Interviewer: What is the target, and where does the binder sit?

Designer: It is a bacterial protein with an ArsR-type helix-turn-helix domain. The binder, a nanobody, is modelled against a helical patch and an adjoining loop, mainly through CDR2 and CDR3. Every structure and verdict here comes from computed predictions of the interface, not from measured affinities.

Interviewer: The target sequence is: MNKKSESPQSYCVSKLKVLADITRLAVLEILMEGPKHVGELNAVIGVEQTLLSHHLKVLRQEGFVEATRDGKAVLYSLASAVRPTNAVRAIDLGCCLLSFD

And the starting nanobody is: EVQLVESGGRLVRTGGSLRLSCAASGFTFSDYAMGWFRQAPGKEREVVAAIYRDGSGTWHADFVKGRFTISRDNAKNTVYLQMNSLKPEDTAVYYCAALERGGYIFFFSNLYWGQGTQVTVSS

Predicted starting complex, target first:
């Protein structure tokens, strides 16, 4: 196997590429307020619900959001791994901090 | 032509209640998320509440949670803001807005705006 270990900078770039999308950034900003159902996200984001669900799948697969069942619906929340210890409105990528303020 | 007409703003005393209405025409109302915004003198316009096109989801700013409730009646092409426990800091012009597809309400982009209705809360 000739695959090299990913550098911290390469890892950071890959995560920033996921965040380089207006819909995905909007989702993360809203989830900083606490857990939300998809309808609550769509109240403030004007994309079609199926497209929003695709973005949520990408964010979950990349470790930015978590999904839990809340009865018959899915509740989305910001993943604990990306929450900064002391920052109010930011995403902690480990190698860098993306602030919304 | 898209038109949004707010009504119901008036002077009320602290602790009072008020219901704002926004009548929509010129577009398919049930396809749009709707929002209420406000702007106090000397302050920037801010998002108060938003509601998904079928009413199944809502968002409210922290400074109004528990006091204000957004709702809509798609049969009447109308969005509402029920305002309870009013405070002097709620004094502002309140604007109704429709969120066009591809917009994000906090970027103030892809929005159709009403002309606003004045709410004044006296101490």
């Amino acid at each position: 196997m000739n695959k090299k270990s990913e550098s911290p900078q390469s890892y950071c770039v890959s995560k920033l590429k996921v965040l380089a999308d207006i819909t995905r950034l909007a989702v993360l900003e809203i989830l900083m307020e606490g857990p939300k159902h998809v309808g609550e996200l769509n109240a403030v984001i004007g994309v079609e619900q199926t497209l929003l669900s695709h973005h949520l799948k990408v964010l979950r697969q990349e470790g930015f959001v978590e999904a839990t069942r809340d009865g018959k619906a899915v509740l989305y929340s910001l993943a604990s791994a990306v929450r900064p210890t002391n920052a109010v409105r930011a995403i902690d990528l480990g190698c860098c901090l993306l602030s919304f303020d | 032509e898209v038109q949004l007409v707010e009504s119901g703003g008036r002077l009320v005393r602290t602790g009072g209640s008020l219901r704002l209405s926004c009548a929509a025409s010129g577009f398919t109302f049930s396809d749009y998320a709707m929002g209420w915004f406000r702007q106090a003198p000397g302050k920037e316009r801010e998002v108060v509440a938003a509601i998904y096109r079928d009413g199944s989801g809502t968002w409210h700013a922290d400074f109004v949670k528990g006091r204000f409730t957004i709702s809509r009646d798609n049969a009447k092409n109308t969005v509402y803001l029920q305002m309870n426990s009013l405070k002097p800091e709620d004094t502002a012009v309140y604007y109704c807005a429709a969120l066009e597809r591809g917009g994000y309400i906090f970027f103030f982009s892809n929005l159709y705006w009403g002309q606003g209705t004045q709410v004044t809360v006296s101490s």

Numbering runs sequentially along each chain, with no antibody scheme. What happens with I105L/F106Y?

Designer: In CDR3, Ile105 rests on target Val44 and shares a backbone hydrogen bond with it, while Phe106 lies against target Ile30 and Val44. The pair is expected to hurt badly. No reliable binding arrangement emerges. A hydroxyl may suit that hydrophobic patch poorly, but the leucine could also be responsible.

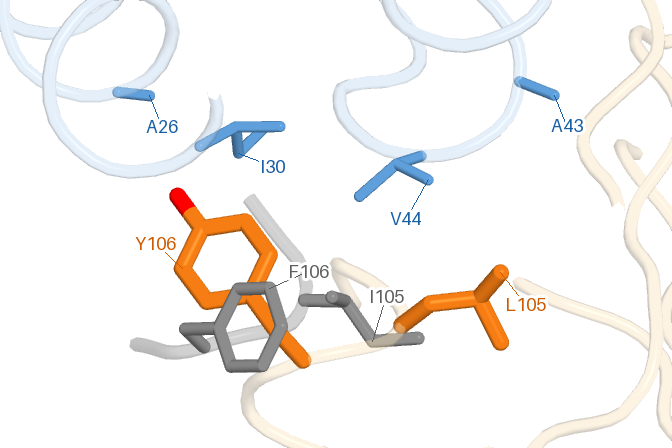
I105L/F106Y near target Ile30 and Val44, with old side chains gray, new ones orange and target residues blue. Dashes in these pictures mark polar contacts in a single prediction; only those that persist from model to model count as bonds in the text.

Interviewer: What about L99F/I105L?

Designer: Alongside the same change over target Val44, this replaces CDR3's Leu99, which covers target Val44, Ile45 and Gly46. It should hurt a great deal, and the nanobody's placement becomes uncertain. The ring may crowd the site, though I105L is common to both mutants and remains a suspect.

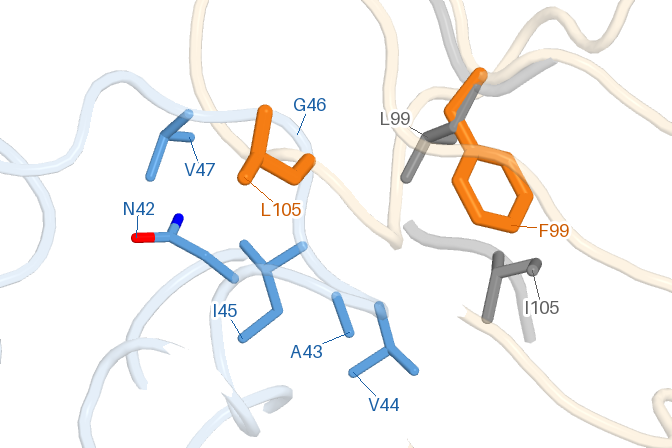
L99F/I105L overlaid on the earlier pose, beside target Val44, Ile45 and Gly46.

Interviewer: And Y104F alone?

Designer: Tyr104 in CDR3 lies against target Ala26, Val44 and Ile45 and hydrogen-bonds to target Glu29. Removing its hydroxyl is expected to hurt severely. There is no dependable pose, which suggests that the polar tip helps seat the ring in this design.

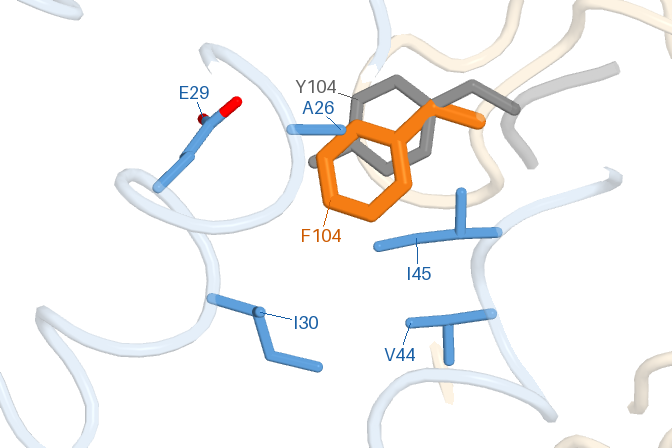
Y104F among target Ala26, Glu29, Val44 and Ile45.

Interviewer: How does I51T/Y52K fare?

Designer: In CDR2, Ile51 grazes target Ala43 and Tyr52 leans on target Asn42. The predictions have this hurting heavily, with no settled interface. Lysine gives up the ring's packing, and threonine may weaken the loop's support, but their effects can't be separated.

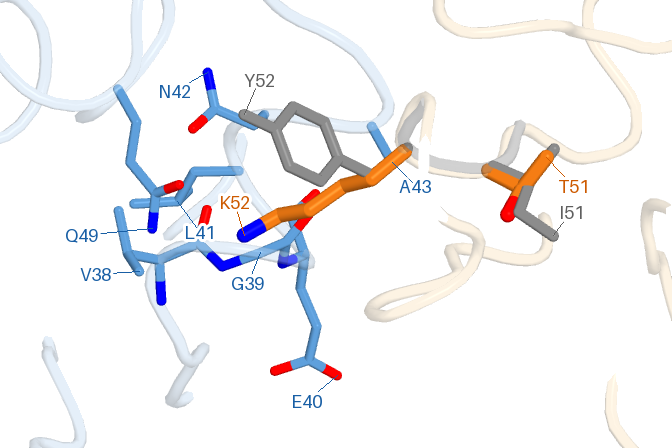
I51T/Y52K overlaid on the earlier pose, near target Asn42, Ala43 and Gln49.

Interviewer: What does L99I/Y104F do?

Designer: It alters both CDR3 side chains that meet target Ile45, including the one bonded to target Glu29. This is expected to hurt, though less than Y104F alone. The pose is still unreliable, so contacts can't explain why isoleucine seems to soften the loss.

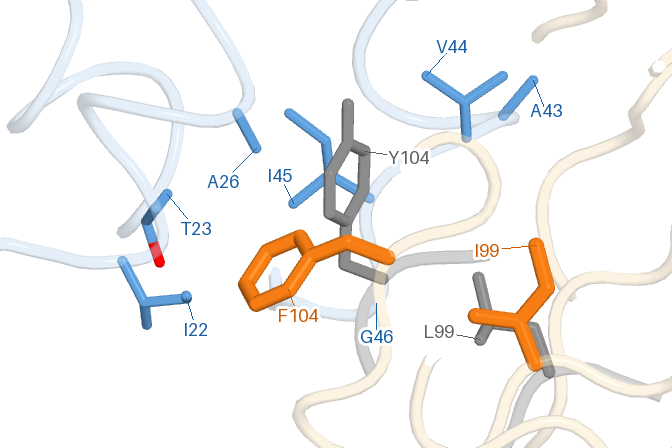
L99I/Y104F with target Ala26, Val44, Ile45 and Gly46.

Interviewer: And T58G/L99M?

Designer: Thr58 in CDR2 only brushes target Glu40 and Ala43, while Leu99 covers the target from Val44 to Gly46. Together the mutations should hurt considerably. The complex is poorly defined, perhaps because glycine loosens the backbone and methionine is more flexible than leucine.

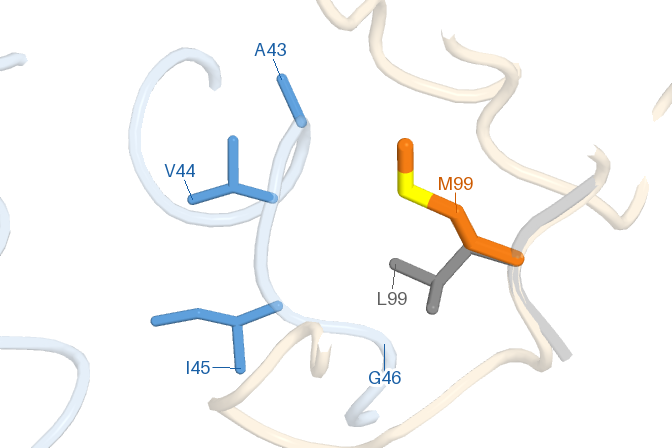
L99M overlaid on the earlier pose, beside target Ala43 through Gly46.

Interviewer: What about Y104S?

Designer: This removes the ring lying on target Ala26, Val44 and Ile45 but keeps a hydroxyl. It is expected to hurt greatly, leaving no convincing pose. Serine is probably too short either to cover that surface or to reach target Glu29.

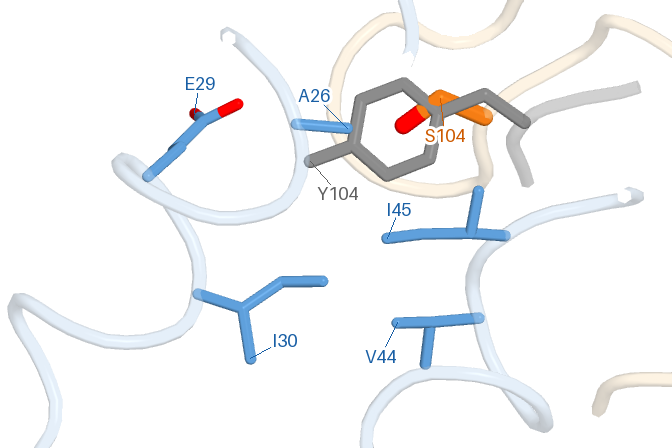
Y104S facing target Ala26, Glu29, Val44 and Ile45.

Interviewer: And Y104I?

Designer: Here a branched hydrocarbon replaces the tyrosine on that same patch. It should hurt, although less than serine or phenylalanine. With the placement uncertain, I can only infer that hydrophobic bulk alone doesn't replace tyrosine. The contacts don't explain the milder loss.

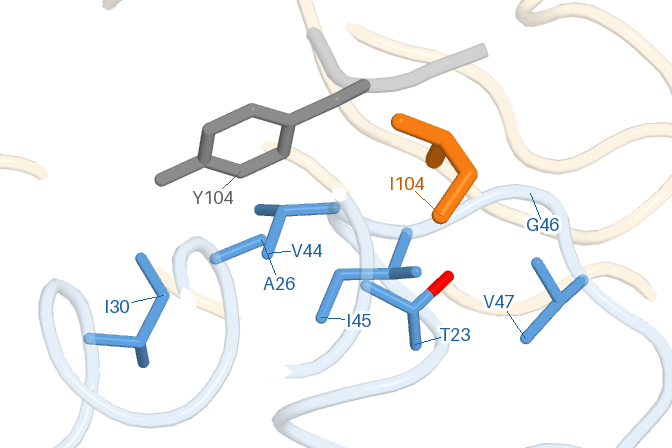
Y104I overlaid on the earlier pose, near target Ala26, Ile30, Val44 and Ile45.

Interviewer: What comes of A50Y/F107W?

Designer: Ala50 in CDR2 sits against target Ala43, and Phe107 in CDR3 against target Ile22. Enlarging both is expected to hurt sharply. No trustworthy arrangement remains. Tyrosine may not fit where two alanines met, though the tryptophan could also interfere.

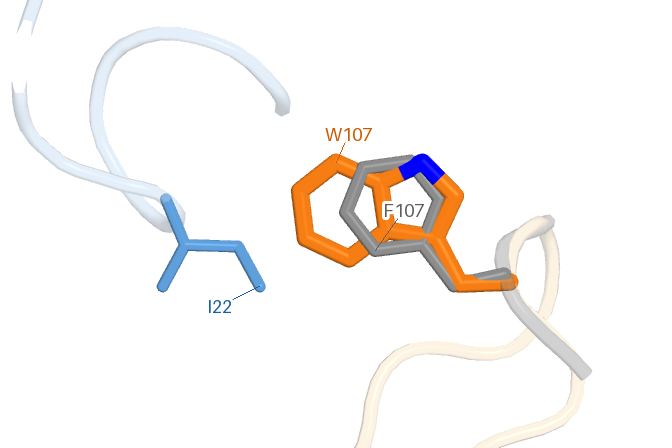
F107W overlaid on the earlier pose, beside target Ile22.

Interviewer: How about A33G/I105F?

Designer: Ala33 in CDR1 lightly touches target Asn42 and Ala43, and Ile105 holds target Val44. The expected effect is about neutral, so the starting design remains the current lead. Gly33 makes no steady contact, while Phe105 keeps the packing and backbone bond. Tyr104 gains target Ile22 and Thr23, hydrogen-bonding to the latter, but it and Leu99 lose target Val44. Those shifts may cancel out.

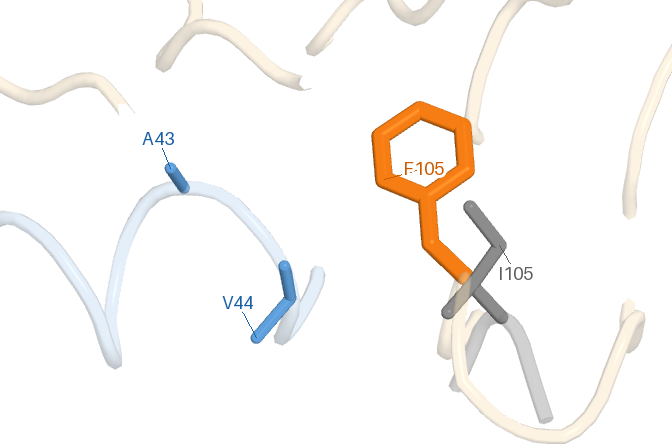
I105F beside target Ala43 and Val44.

Interviewer: What does I51N do by itself?

Designer: The nanobody's Ile51 hardly reaches target Ala43. Replacing it is expected to hurt badly, and the binding mode becomes unclear. That faint contact can't explain the result. Isoleucine more likely supports CDR2 from within, where a polar amide would fit poorly.

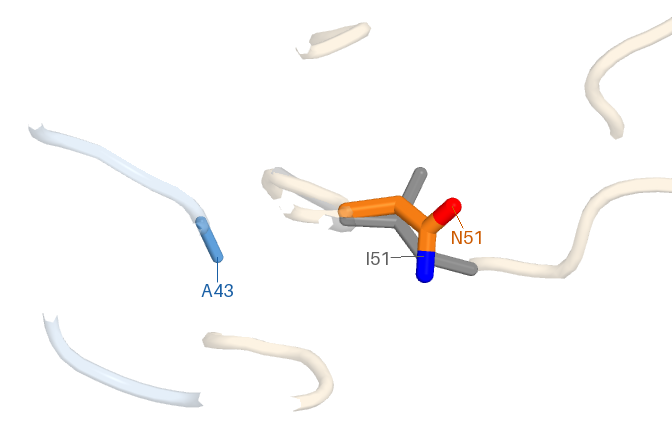
I51N overlaid on the earlier pose, near target Ala43.

Interviewer: And R101D?

Designer: Arg101 in CDR3 just skims target Gly46. Reversing its charge is expected to help, and this mutant becomes the current lead. Asp101 only brushes target Gly46, Val47 and Glu48, but Tyr52 gains a hydrogen bond to the backbone of target Gln49, and Tyr104 now also packs against target Glu29. An acid near a glutamate offers no obvious attraction, so the benefit may be indirect, through loop positioning.

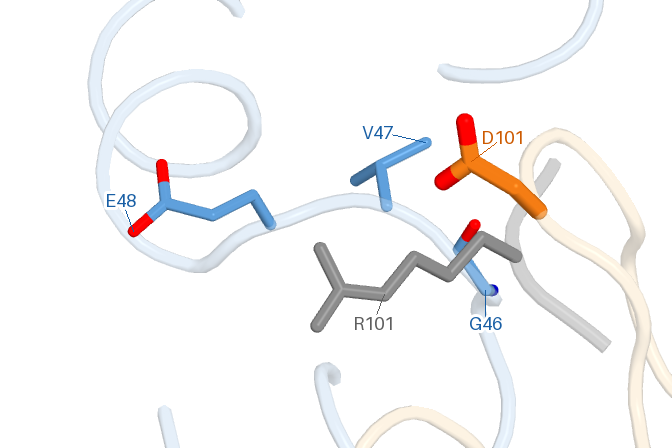
R101D alongside target Gly46, Val47 and Glu48.

Interviewer: On that background, what about Y52W/Y104L?

Designer: Tyr52 touches target Asn42 and bonds to Gln49, while Tyr104 covers target Ala26, Glu29, Val44 and Ile45. Exchanging both should hurt severely. No credible pose is predicted. Both hydroxyls disappear and both shapes change, so either position could account for it.

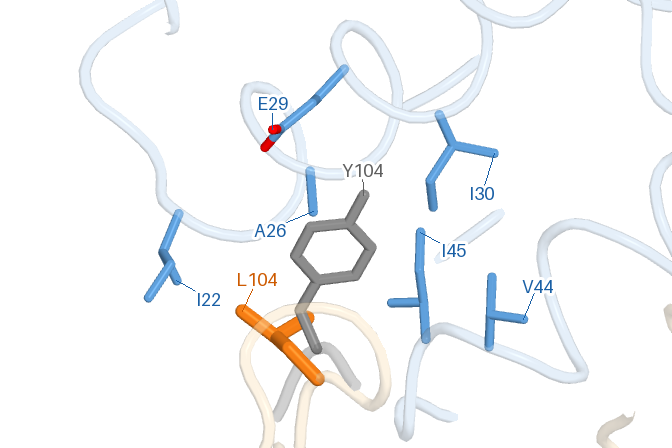
Y104L among target Ala26, Glu29, Val44 and Ile45.

Interviewer: How does I51V/F107R fare?

Designer: Ile51 has its glancing contact with target Ala43, and Phe107 rests on target Ile22. This pair is expected to help, so both join Asp101 in the current lead. Val51 still grazes Ala43, while Arg107 forms a salt bridge with target Glu29 and a hydrogen bond to the backbone of target Phe100. Tyr104 trades target Val44 for Ile30. The charge pairing is a plausible reason, though valine's share isn't isolated.

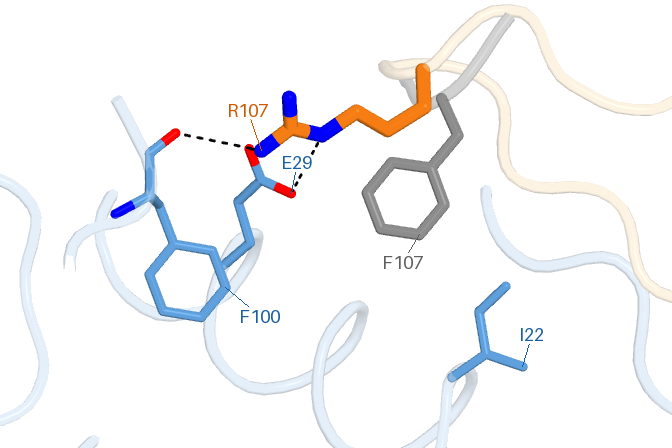
F107R with target Ile22, Glu29 and Phe100.

Interviewer: What happens with A33N/Y52N?

Designer: Ala33 scarcely meets target Asn42 and Ala43, while Tyr52 lies against target Asn42 and Gln49, bonding to the latter's backbone. The change should help, and both mutations enter the current lead. Asn33 hydrogen-bonds to the target backbone at Asn42 and Ala43, and Asn52 both touches and hydrogen-bonds to Asn42. The nanobody's Arg53 gains a bond to the backbone of target Gly46. Tyr104 returns from target Ile30 to Val44, and Leu99 loses target Val44 and Ile45. The new polar network probably outweighs the lost packing.

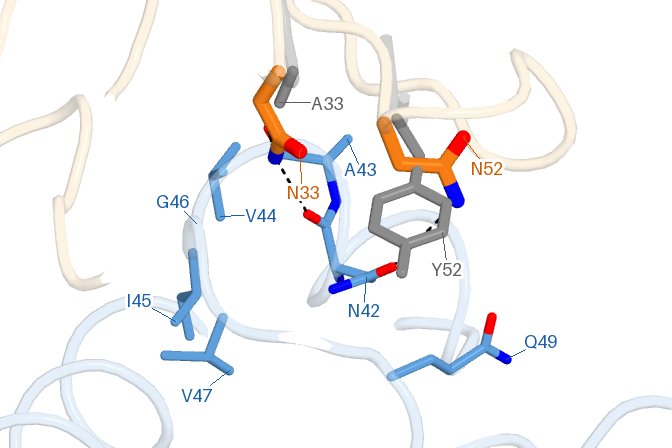
A33N/Y52N near target Asn42, Ala43, Gly46 and Gln49.

Interviewer: And G57N/D101R?

Designer: Gly57 in CDR2 grazes target Gly39 and Ala43, and Asp101 skims the target from Gly46 to Glu48. The pair is expected to hurt a great deal, with no well-defined complex. Restoring arginine undoes an earlier gain, but the starting design held a pose with it, so losing glycine's compactness may matter too.

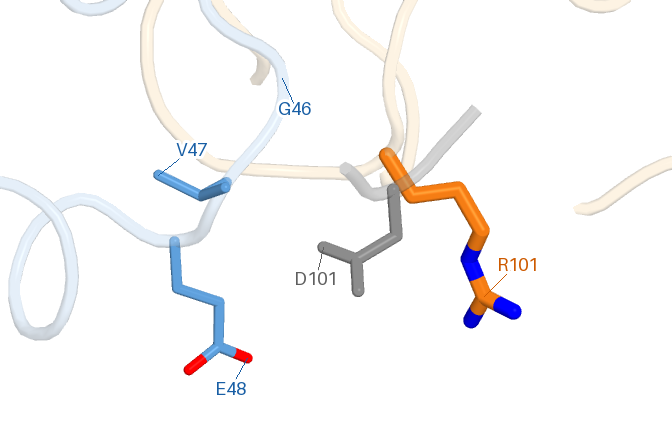
D101R overlaid on the earlier pose, beside target Gly46, Val47 and Glu48.

Interviewer: What about Y104R?

Designer: In the current lead, Tyr104 packs against target Ala26, Glu29, Val44 and Ile45, now without its earlier hydrogen bond. Arginine should hurt heavily. The nanobody can't be placed reliably. Although Glu29 is nearby, Arg107 already pairs with it, and a flexible, charged chain probably replaces the ring poorly.

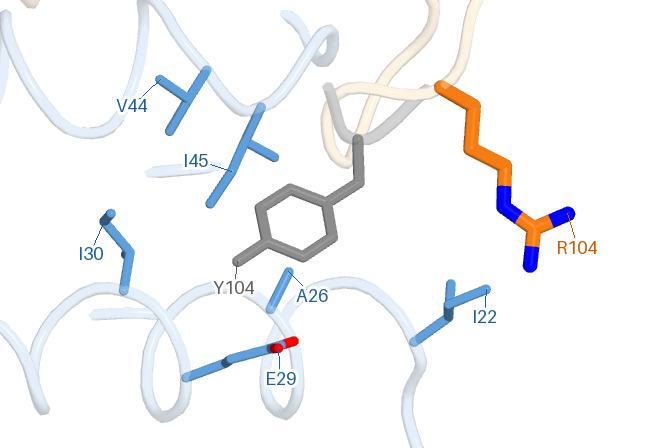
Y104R overlaid on the earlier pose, among target Ala26, Glu29, Val44 and Ile45.

Interviewer: Which design comes out best overall?

Designer: The one carrying A33N/I51V/Y52N/R101D/F107R. Together these are expected to help greatly relative to the start, although the predicted interface is only moderately confident.

Its sequence is: EVQLVESGGRLVRTGGSLRLSCAASGFTFSDYNMGWFRQAPGKEREVVAAVNRDGSGTWHADFVKGRFTISRDNAKNTVYLQMNSLKPEDTAVYYCAALEDGGYIFRFSNLYWGQGTQVTVSS

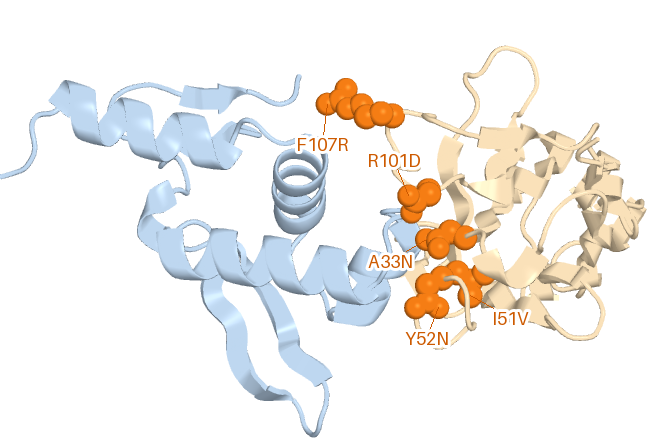
The whole final complex, with the target pale blue, the nanobody pale orange and side chains that differ from the start as orange spheres.

Interviewer: So what does this target want from a binder?

Designer: The predictions favor a CDR3 that covers the hydrophobic patch of target Ala26, Ile30, Val44 and Ile45 with Tyr104 and Phe106, assisted by CDR2's Trp59 on Val44. They also favor backbone pairing, from binder Gly102 and Gly103 to target Gly46, and from binder Ile105 to target Val44.

Around that core, they favor polar partners: binder Arg107 for target Glu29, short amides at 33 and 52 for target Asn42 and the nearby backbone, and Arg53 for target Gly46. The evidence for 33, 52 and 107 comes from paired mutations. Within the binder, aspartate is preferred to arginine at 101, and a branched hydrophobic residue at 51.

They argue against replacing Tyr104 or making position 51 polar. More tentatively, since these changed only in pairs, they favor keeping Ala50 and Gly57 small, retaining Leu99 and Phe106, and avoiding leucine at 105.